User: The target is an SH3 domain-containing protein from Treponema, possibly just one domain of it, and the binder is a nanobody.
Target: MTCSDNLRLRSQEATSNTVITTMKKGSKVKILKLGNAETIDGISSNWVQVEVLAGAKDKDGKSIKAGTIGWCYGGYLE
Starting nanobody: QVQLQESGGGTVQPGGSLKLSCSAAPELDFRNYLFGWFRQAPGQEREFVAGIDGYDGSTYYADSVKGRFTISRDNAMNAVYLQMNSVKAEDTAVYYCAAKRGDRVRFTVSSFRYWGQGTQVTVSS

Structure prediction before any mutation:
Amino acid sequence: MTCSDNLRLRSQEATSNTVITTMKKGSKVKILKLGNAETIDGISSNWVQVEVLAGAKDKDGKSIKAGTIGWCYGGYLE
Amino acid sequence: QVQLQESGGGTVQPGGSLKLSCSAAPELDFRNYLFGWFRQAPGQEREFVAGIDGYDGSTYYADSVKGRFTISRDNAMNAVYLQMNSVKAEDTAVYYCAAKRGDRVRFTVSSFRYWGQGTQVTVSS
Repeated sequence: MTCSDNLRLRSQEATSNTVITTMKKGSKVKILKLGNAETIDGISSNWVQVEVLAGAKDKDGKSIKAGTIGWCYGGYLE
Repeated sequence: QVQLQESGGGTVQPGGSLKLSCSAAPELDFRNYLFGWFRQAPGQEREFVAGIDGYDGSTYYADSVKGRFTISRDNAMNAVYLQMNSVKAEDTAVYYCAAKRGDRVRFTVSSFRYWGQGTQVTVSS
């Protein structure tokens, strides 16, 4: 799966101050687990636990360690 | 569920300055939202002006306003601001404050969920 835009990676399947980093658009992830459903800004999808794949960068262009595990909103993956 | 209210619109001369404000209700955790200013002139599509990421304060600008406009926020005041400097006739429009959840960093009109009612800015000599 690929980030459709710059996309937050979180330590939990929630939005309350859990951000690990913001993944740059085009960064690749592997879905490990489905989490809770949520409707965000009119999109109905699940939070997903992901593994960050090689070559991923944050919004500032810095490398994200491959194998980093976190949660993101699955409705924003493509 | 987010209510946004703009203020600070009015008439300003070319080359002048004006500061717009946007307040949110009910209480928001700004860290979970992106905020944007958009504008619409008569007969035109609503267009992006400036945006701010509530989490880290990163700012984004349309090319037409870079170097002239500054978006900022004040967490204590629960507010977002647009400082408009060196205004031009083409800046005449209704200005809208908008908000969305911040997990996807995208500043298109269609991506924003919550909108204010707008405030008129008129640049005339």
What is the site like?

Model: The target's strands supply Arg8, Arg10, Glu38, Ile40 and Trp47, and its loops add Asp5, Asn6, Thr15, Val19, Asp41, Lys59 and Tyr76. Numbering runs sequentially along each chain, without an antibody scheme. All structures and outcomes here come from computation, not experiment.

User: Does changing the nanobody's lysine 100 to glutamine make a weaker or stronger partner?

Model: Neither, by prediction. Both side chains at this CDR3 position only graze the target's Asp41, so the charge seems to contribute little here.

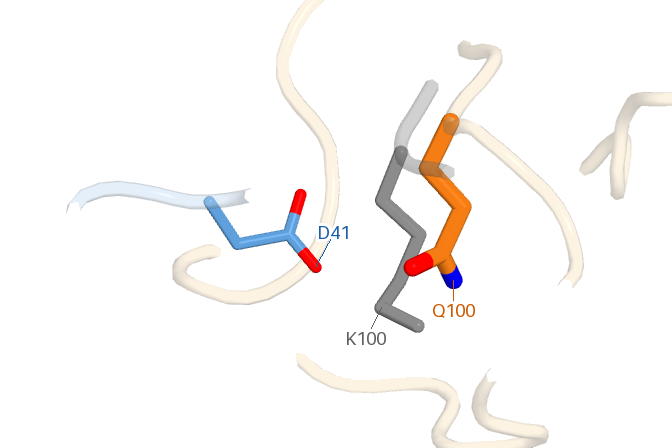
Lysine 100 to glutamine near Asp41, with the old side chain gray, the new one orange and target residues blue. Each close-up shows one of several predicted models, with close polar atoms joined by dashes; the description keeps to bonds found in a majority of the models.

User: Where does serine 111 to threonine land relative to the running best?

Model: On par, as modelled. Ser111 in CDR3 has no stable contact, and threonine merely brushes the target's Asp41. The starting design stays.

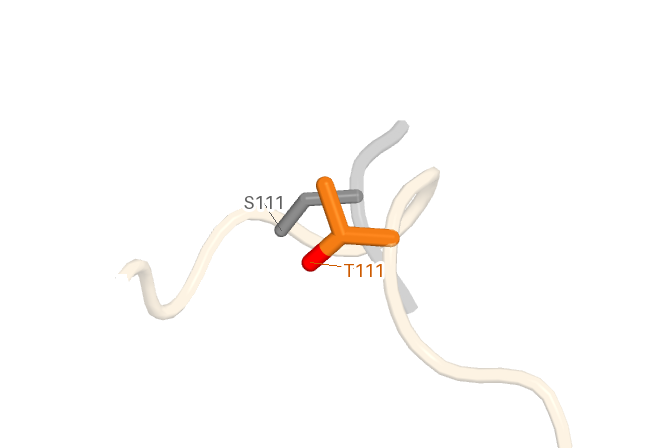
Serine 111 to threonine, with no target residue close enough to draw.

User: True or false: serine 58 to aspartate would favor binding.

Model: True, by prediction. In CDR2, serine's hydrogen bond to the target's Lys59 becomes a salt bridge, and the added charge attraction probably explains the gain. This mutant becomes the running best.

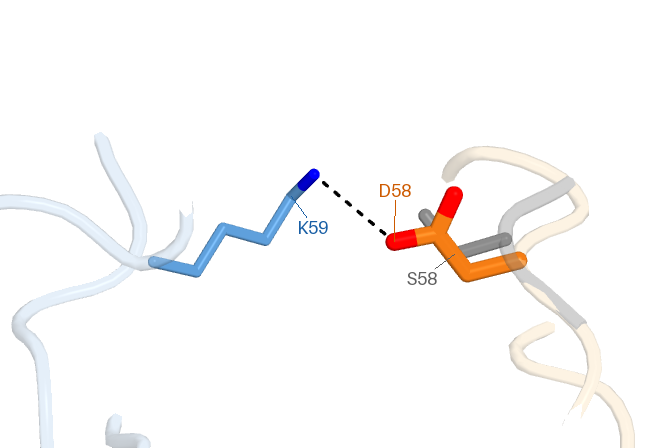
Serine 58 to aspartate beside the target's Lys59.

User: With Asp58 in place, is lysine 100 to glutamine weaker or stronger?

Model: Neither is expected. Contact with the target's Asp41 remains marginal, and Lys100 stays.

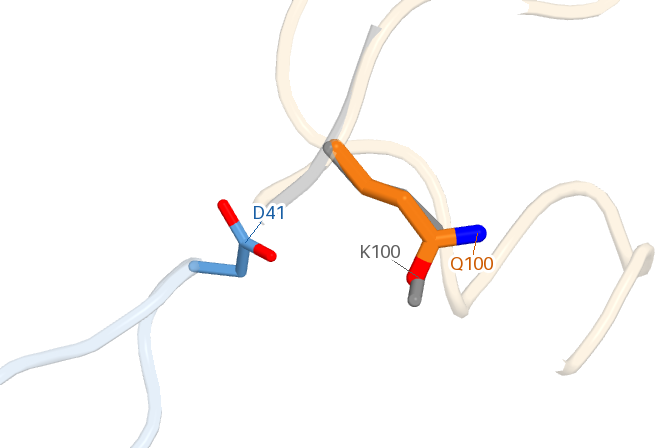
Lysine 100 to glutamine near the target's Asp41.

User: Where does a mutant with aspartate 56 to glutamate, lysine 100 to histidine and arginine 104 to aspartate land?

Model: Far below the running best, with no reliable complex predicted. Asp56 in CDR2 normally pairs with the target's Lys59, while Arg104 in CDR3 lies against its Asp5 and Tyr76. An acid beside Asp5 could be repelled, but the three changes cannot be separated.

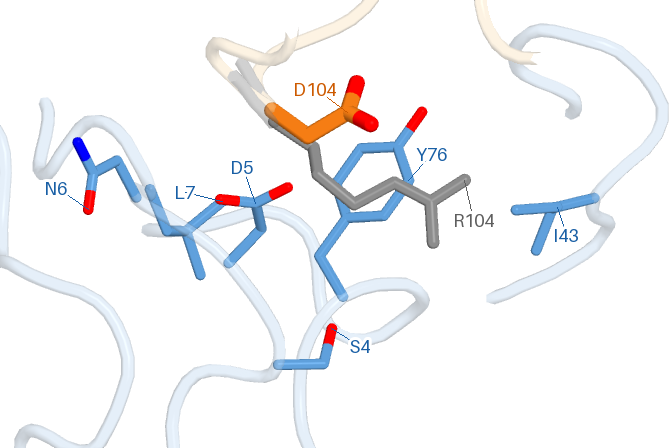
Arginine 104 to aspartate, with target residues including Asp5 and Tyr76.

User: True or false: arginine 104 to lysine would favor binding.

Model: False; it is predicted to disfavor binding. Lysine still meets the target's Asp5 and Tyr76, but the neighboring nanobody Asp103 loses its packing against the target's Arg8. Positive charge alone seems insufficient, and arginine's broad, flat tip may fit better.

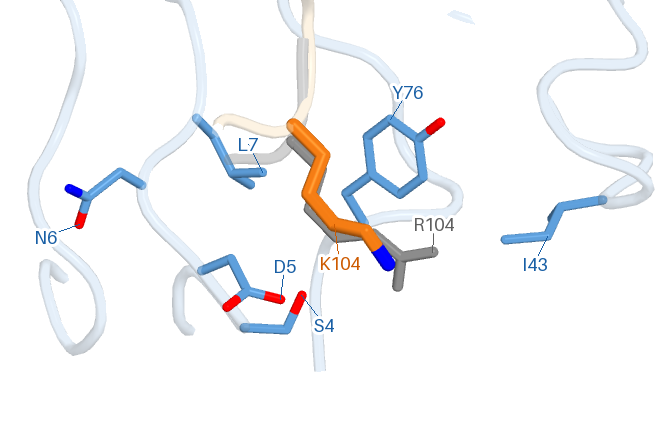
Arginine 104 to lysine near the target's Asp5 and Tyr76.

User: Is tyrosine 55 to phenylalanine weaker or stronger?

Model: Apparently neither, in the model. Either ring in CDR2 rests against the target's Val19, suggesting the hydroxyl is dispensable. Tyr55 stays.

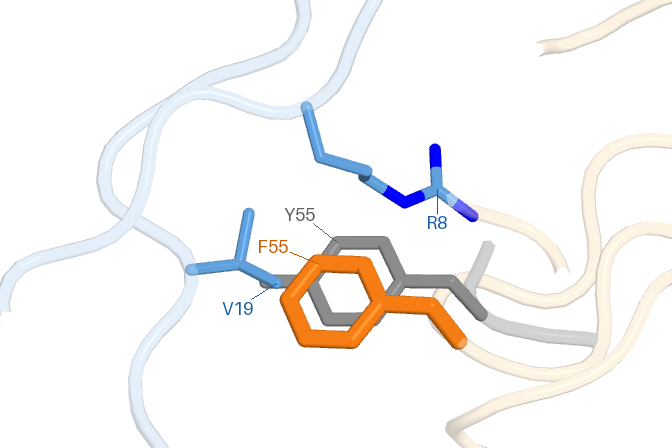
Tyrosine 55 to phenylalanine beside the target's Arg8 and Val19.

User: Where do arginine 101 to glutamine, aspartate 103 to lysine and serine 111 to glycine land together?

Model: Far below, and the prediction settles on no convincing arrangement. These CDR3 changes remove the charges that pair Arg101 with the target's Glu38 and Asp103 with its Arg10. Lysine would also face that positive arginine. Each is a plausible cause, though none is isolated.

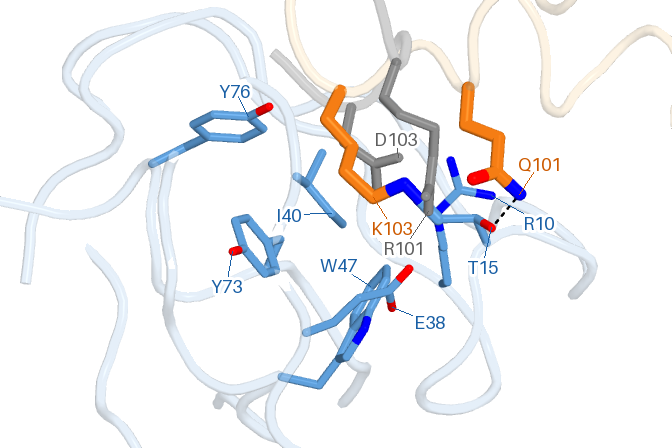
Aspartate 103 to lysine and arginine 101 to glutamine, with target residues including Arg10 and Glu38.

User: True or false: combining arginine 101 to lysine, glycine 102 to arginine and aspartate 103 to glutamate would favor binding.

Model: False; binding is predicted to suffer greatly, with no dependable complex. Positions 101 and 103 keep their charges, but Gly102, whose backbone hydrogen-bonds to the target's Arg8, gains a bulky positive side chain. Crowding or repulsion there is possible, as is a poor fit of the other replacements.

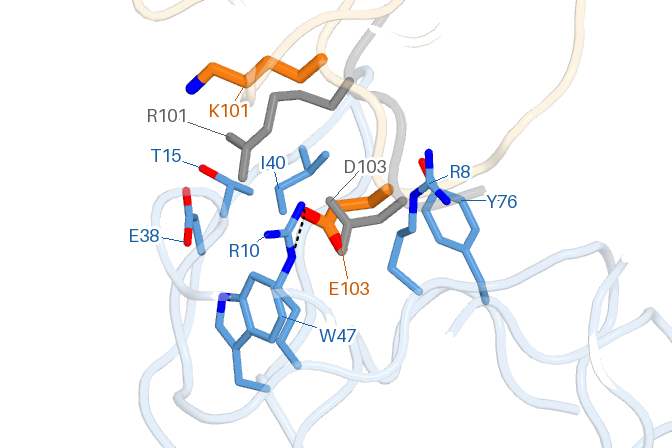
Aspartate 103 to glutamate and arginine 101 to lysine, with target residues including Arg8, Arg10 and Glu38.

User: Do arginine 101 to tyrosine, valine 105 to aspartate and arginine 113 to histidine make a weaker or stronger partner?

Model: Much weaker, it appears, as no trustworthy complex is modelled. Tyrosine cannot form Arg101's salt bridge to the target's Glu38. Also in CDR3, Val105 normally lies against the target's Asn6, and Arg113 against its Asp41. Any of these disruptions could matter.

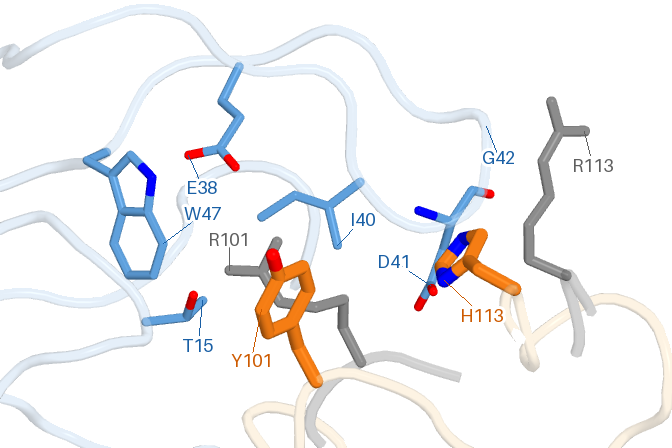
Arginine 101 to tyrosine and arginine 113 to histidine, with target residues including Glu38, Ile40 and Asp41.

User: Where does valine 105 to isoleucine land?

Model: Above the running best in the prediction, so it is carried forward. Both residues lie against the target's Asn6 and share a backbone hydrogen bond with it. The contacts show no clear cause, but isoleucine keeps the branching that suits an extended backbone and may fill the space better.

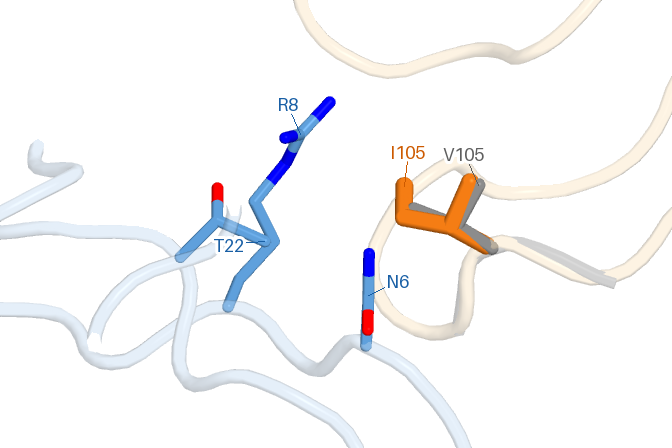
Valine 105 to isoleucine near the target's Asn6, Arg8 and Thr22.

User: True or false: aspartate 103 to asparagine would favor binding.

Model: False; weaker binding is expected. The backbone bond to the target's Arg8 survives, but the salt bridge to its Arg10 becomes a neutral hydrogen bond. Other contacts shift, including new salt bridges from the nanobody's Arg104, yet these apparently cannot make up for the lost charge.

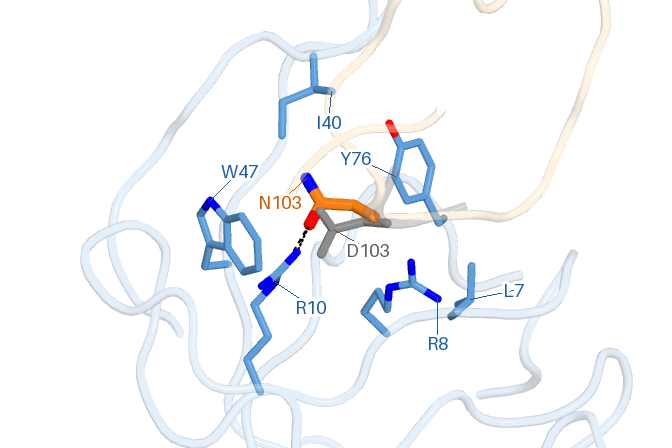
Aspartate 103 to asparagine, with target residues including Arg8, Arg10 and Trp47.

User: Is a mutant with aspartate 56 to glutamate, aspartate 58 to serine and arginine 106 to glutamine weaker or stronger?

Model: Weaker, by prediction. Glu56 keeps the salt bridge to the target's Lys59, but Ser58 hardly reaches that lysine, undoing the earlier gain. In CDR3, Gln106 only hydrogen-bonds to the target's Asp5, where arginine forms a salt bridge. Both lost charge pairs may contribute.

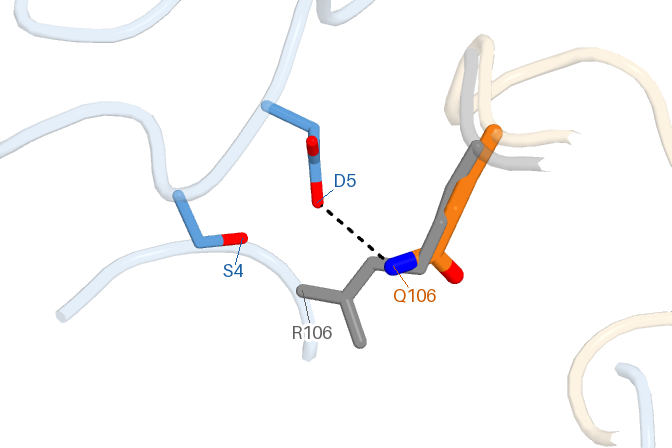
Arginine 106 to glutamine beside the target's Ser4 and Asp5.

User: With Ile105 present, where does lysine 100 to glutamine land?

Model: Below the running best, as computed. Glutamine now hydrogen-bonds to the target's Asp41, but the nanobody's Arg113 loses contact with that residue, and its Arg31 and Asp103 also shed contacts. The effect seems to depend on the surrounding sequence.

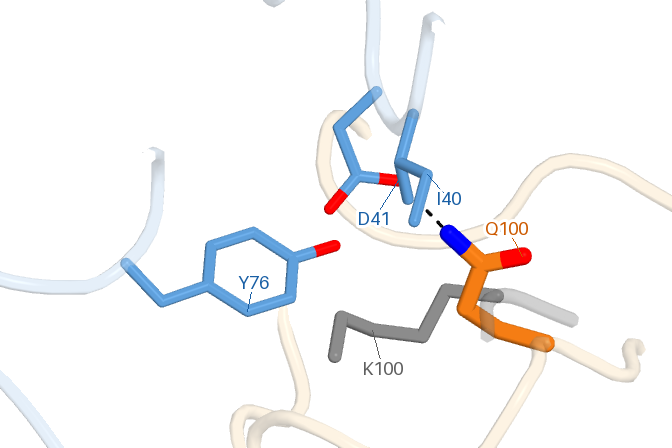
Lysine 100 to glutamine near the target's Ile40, Asp41 and Tyr76.

User: True or false: aspartate 103 to glutamate would favor binding.

Model: False; predicted binding is about the same. Glutamate keeps the salt bridge to the target's Arg10 and the backbone bond to its Arg8, while trading packing against Arg8 for Trp47. Either acid seems to serve, and Asp103 stays.

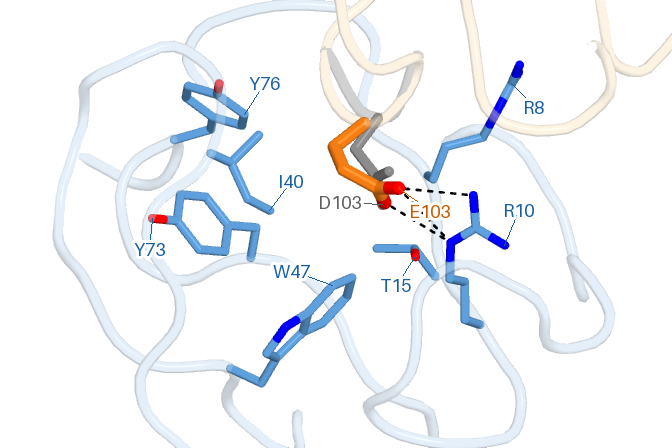
Aspartate 103 to glutamate, with target residues including Arg8, Arg10 and Trp47.

User: Is tyrosine 55 to isoleucine weaker or stronger?

Model: Weaker, the model suggests. Isoleucine touches the target's Arg8 but misses its Val19. Since phenylalanine is tolerated, the reach of an aromatic ring probably matters.

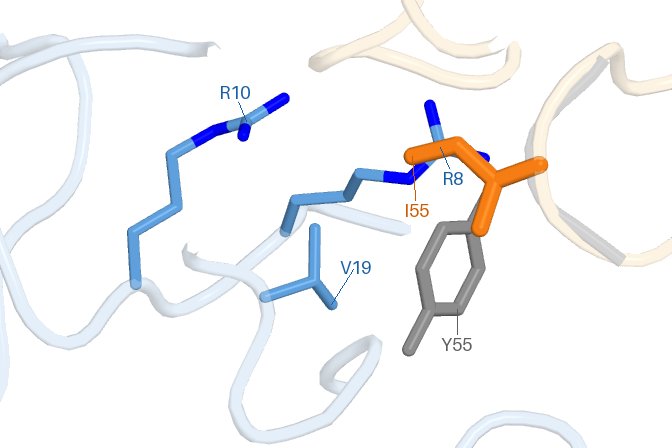
Tyrosine 55 to isoleucine near the target's Arg8, Arg10 and Val19.

User: Where does arginine 113 to asparagine land?

Model: Below, by prediction. Arginine lies against the target's Asp41, which the shorter, neutral asparagine scarcely reaches. The nanobody's Arg104 gains a salt bridge to Asp41, apparently without compensating.

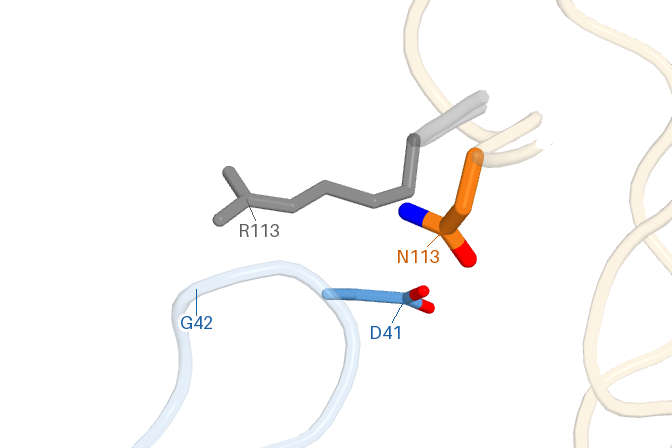
Arginine 113 to asparagine beside the target's Asp41 and Gly42.

User: True or false: combining arginine 31 to asparagine, lysine 100 to glutamine and aspartate 103 to glutamate would favor binding.

Model: True, by prediction, and this mutant becomes the running best. In CDR1, position 31 gives up its hydrogen bond to the target's Asn17, while Gln100 only skims its Asp41. Glu103 keeps the salt bridge to the target's Arg10, meets its Trp47 and joins the nanobody's Arg101 in hydrogen-bonding to its Thr15. Those bonds may help, but neither Gln100 nor Glu103 helps alone and Asn31 is never tried alone, so the credit belongs to the combination.

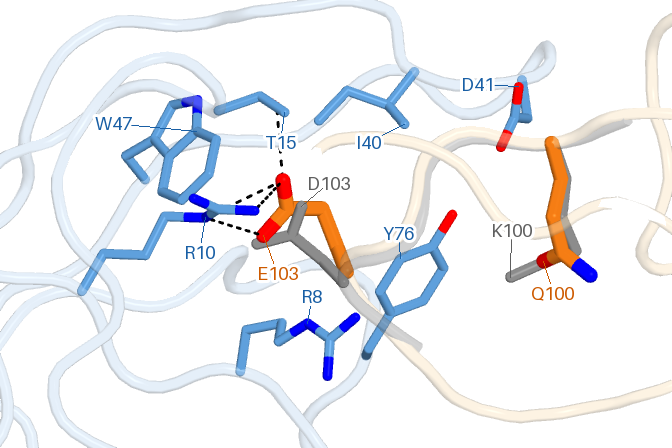
Aspartate 103 to glutamate and lysine 100 to glutamine, with target residues including Arg10, Thr15, Asp41 and Trp47.

User: Which design is best overall?

Model: That mutant, carrying Asn31, Asp58, Gln100, Glu103 and Ile105. It is predicted to bind far better than the start, though the modelled interface is only moderately confident.
Final nanobody: QVQLQESGGGTVQPGGSLKLSCSAAPELDFNNYLFGWFRQAPGQEREFVAGIDGYDGDTYYADSVKGRFTISRDNAMNAVYLQMNSVKAEDTAVYYCAAQRGERIRFTVSSFRYWGQGTQVTVSS

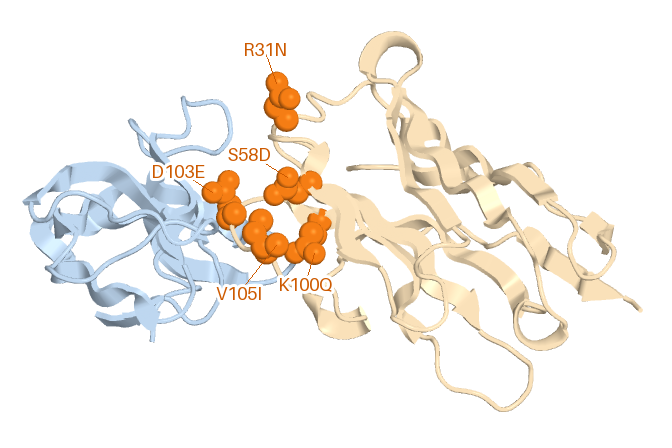
The final complex, with the target pale blue, the nanobody pale orange and side chains differing from the start as orange spheres.

User: What does this target want from a binder?

Model: The predictions favor a CDR3 whose backbone hydrogen-bonds to the target's Asn6 and Arg8, with side chains matching the nearby charges. Position 103 wants either acid facing the target's Arg10, and position 105 prefers isoleucine to valine. Arginines are favored at 104, against the target's Asp5 and Tyr76, and at 113, against its Asp41. Arg101, paired with the target's Glu38, Arg106, paired with its Asp5, and the compact Gly102 also look worth keeping, though they are only changed in combinations.

In CDR2, the predictions favor an aromatic ring at 55 reaching the target's Val19, and aspartate at 58 joining Asp56 around its Lys59. They argue against removing or reversing paired charges, shortening side chains so that they lose reach, and assuming that lysine can stand in for arginine.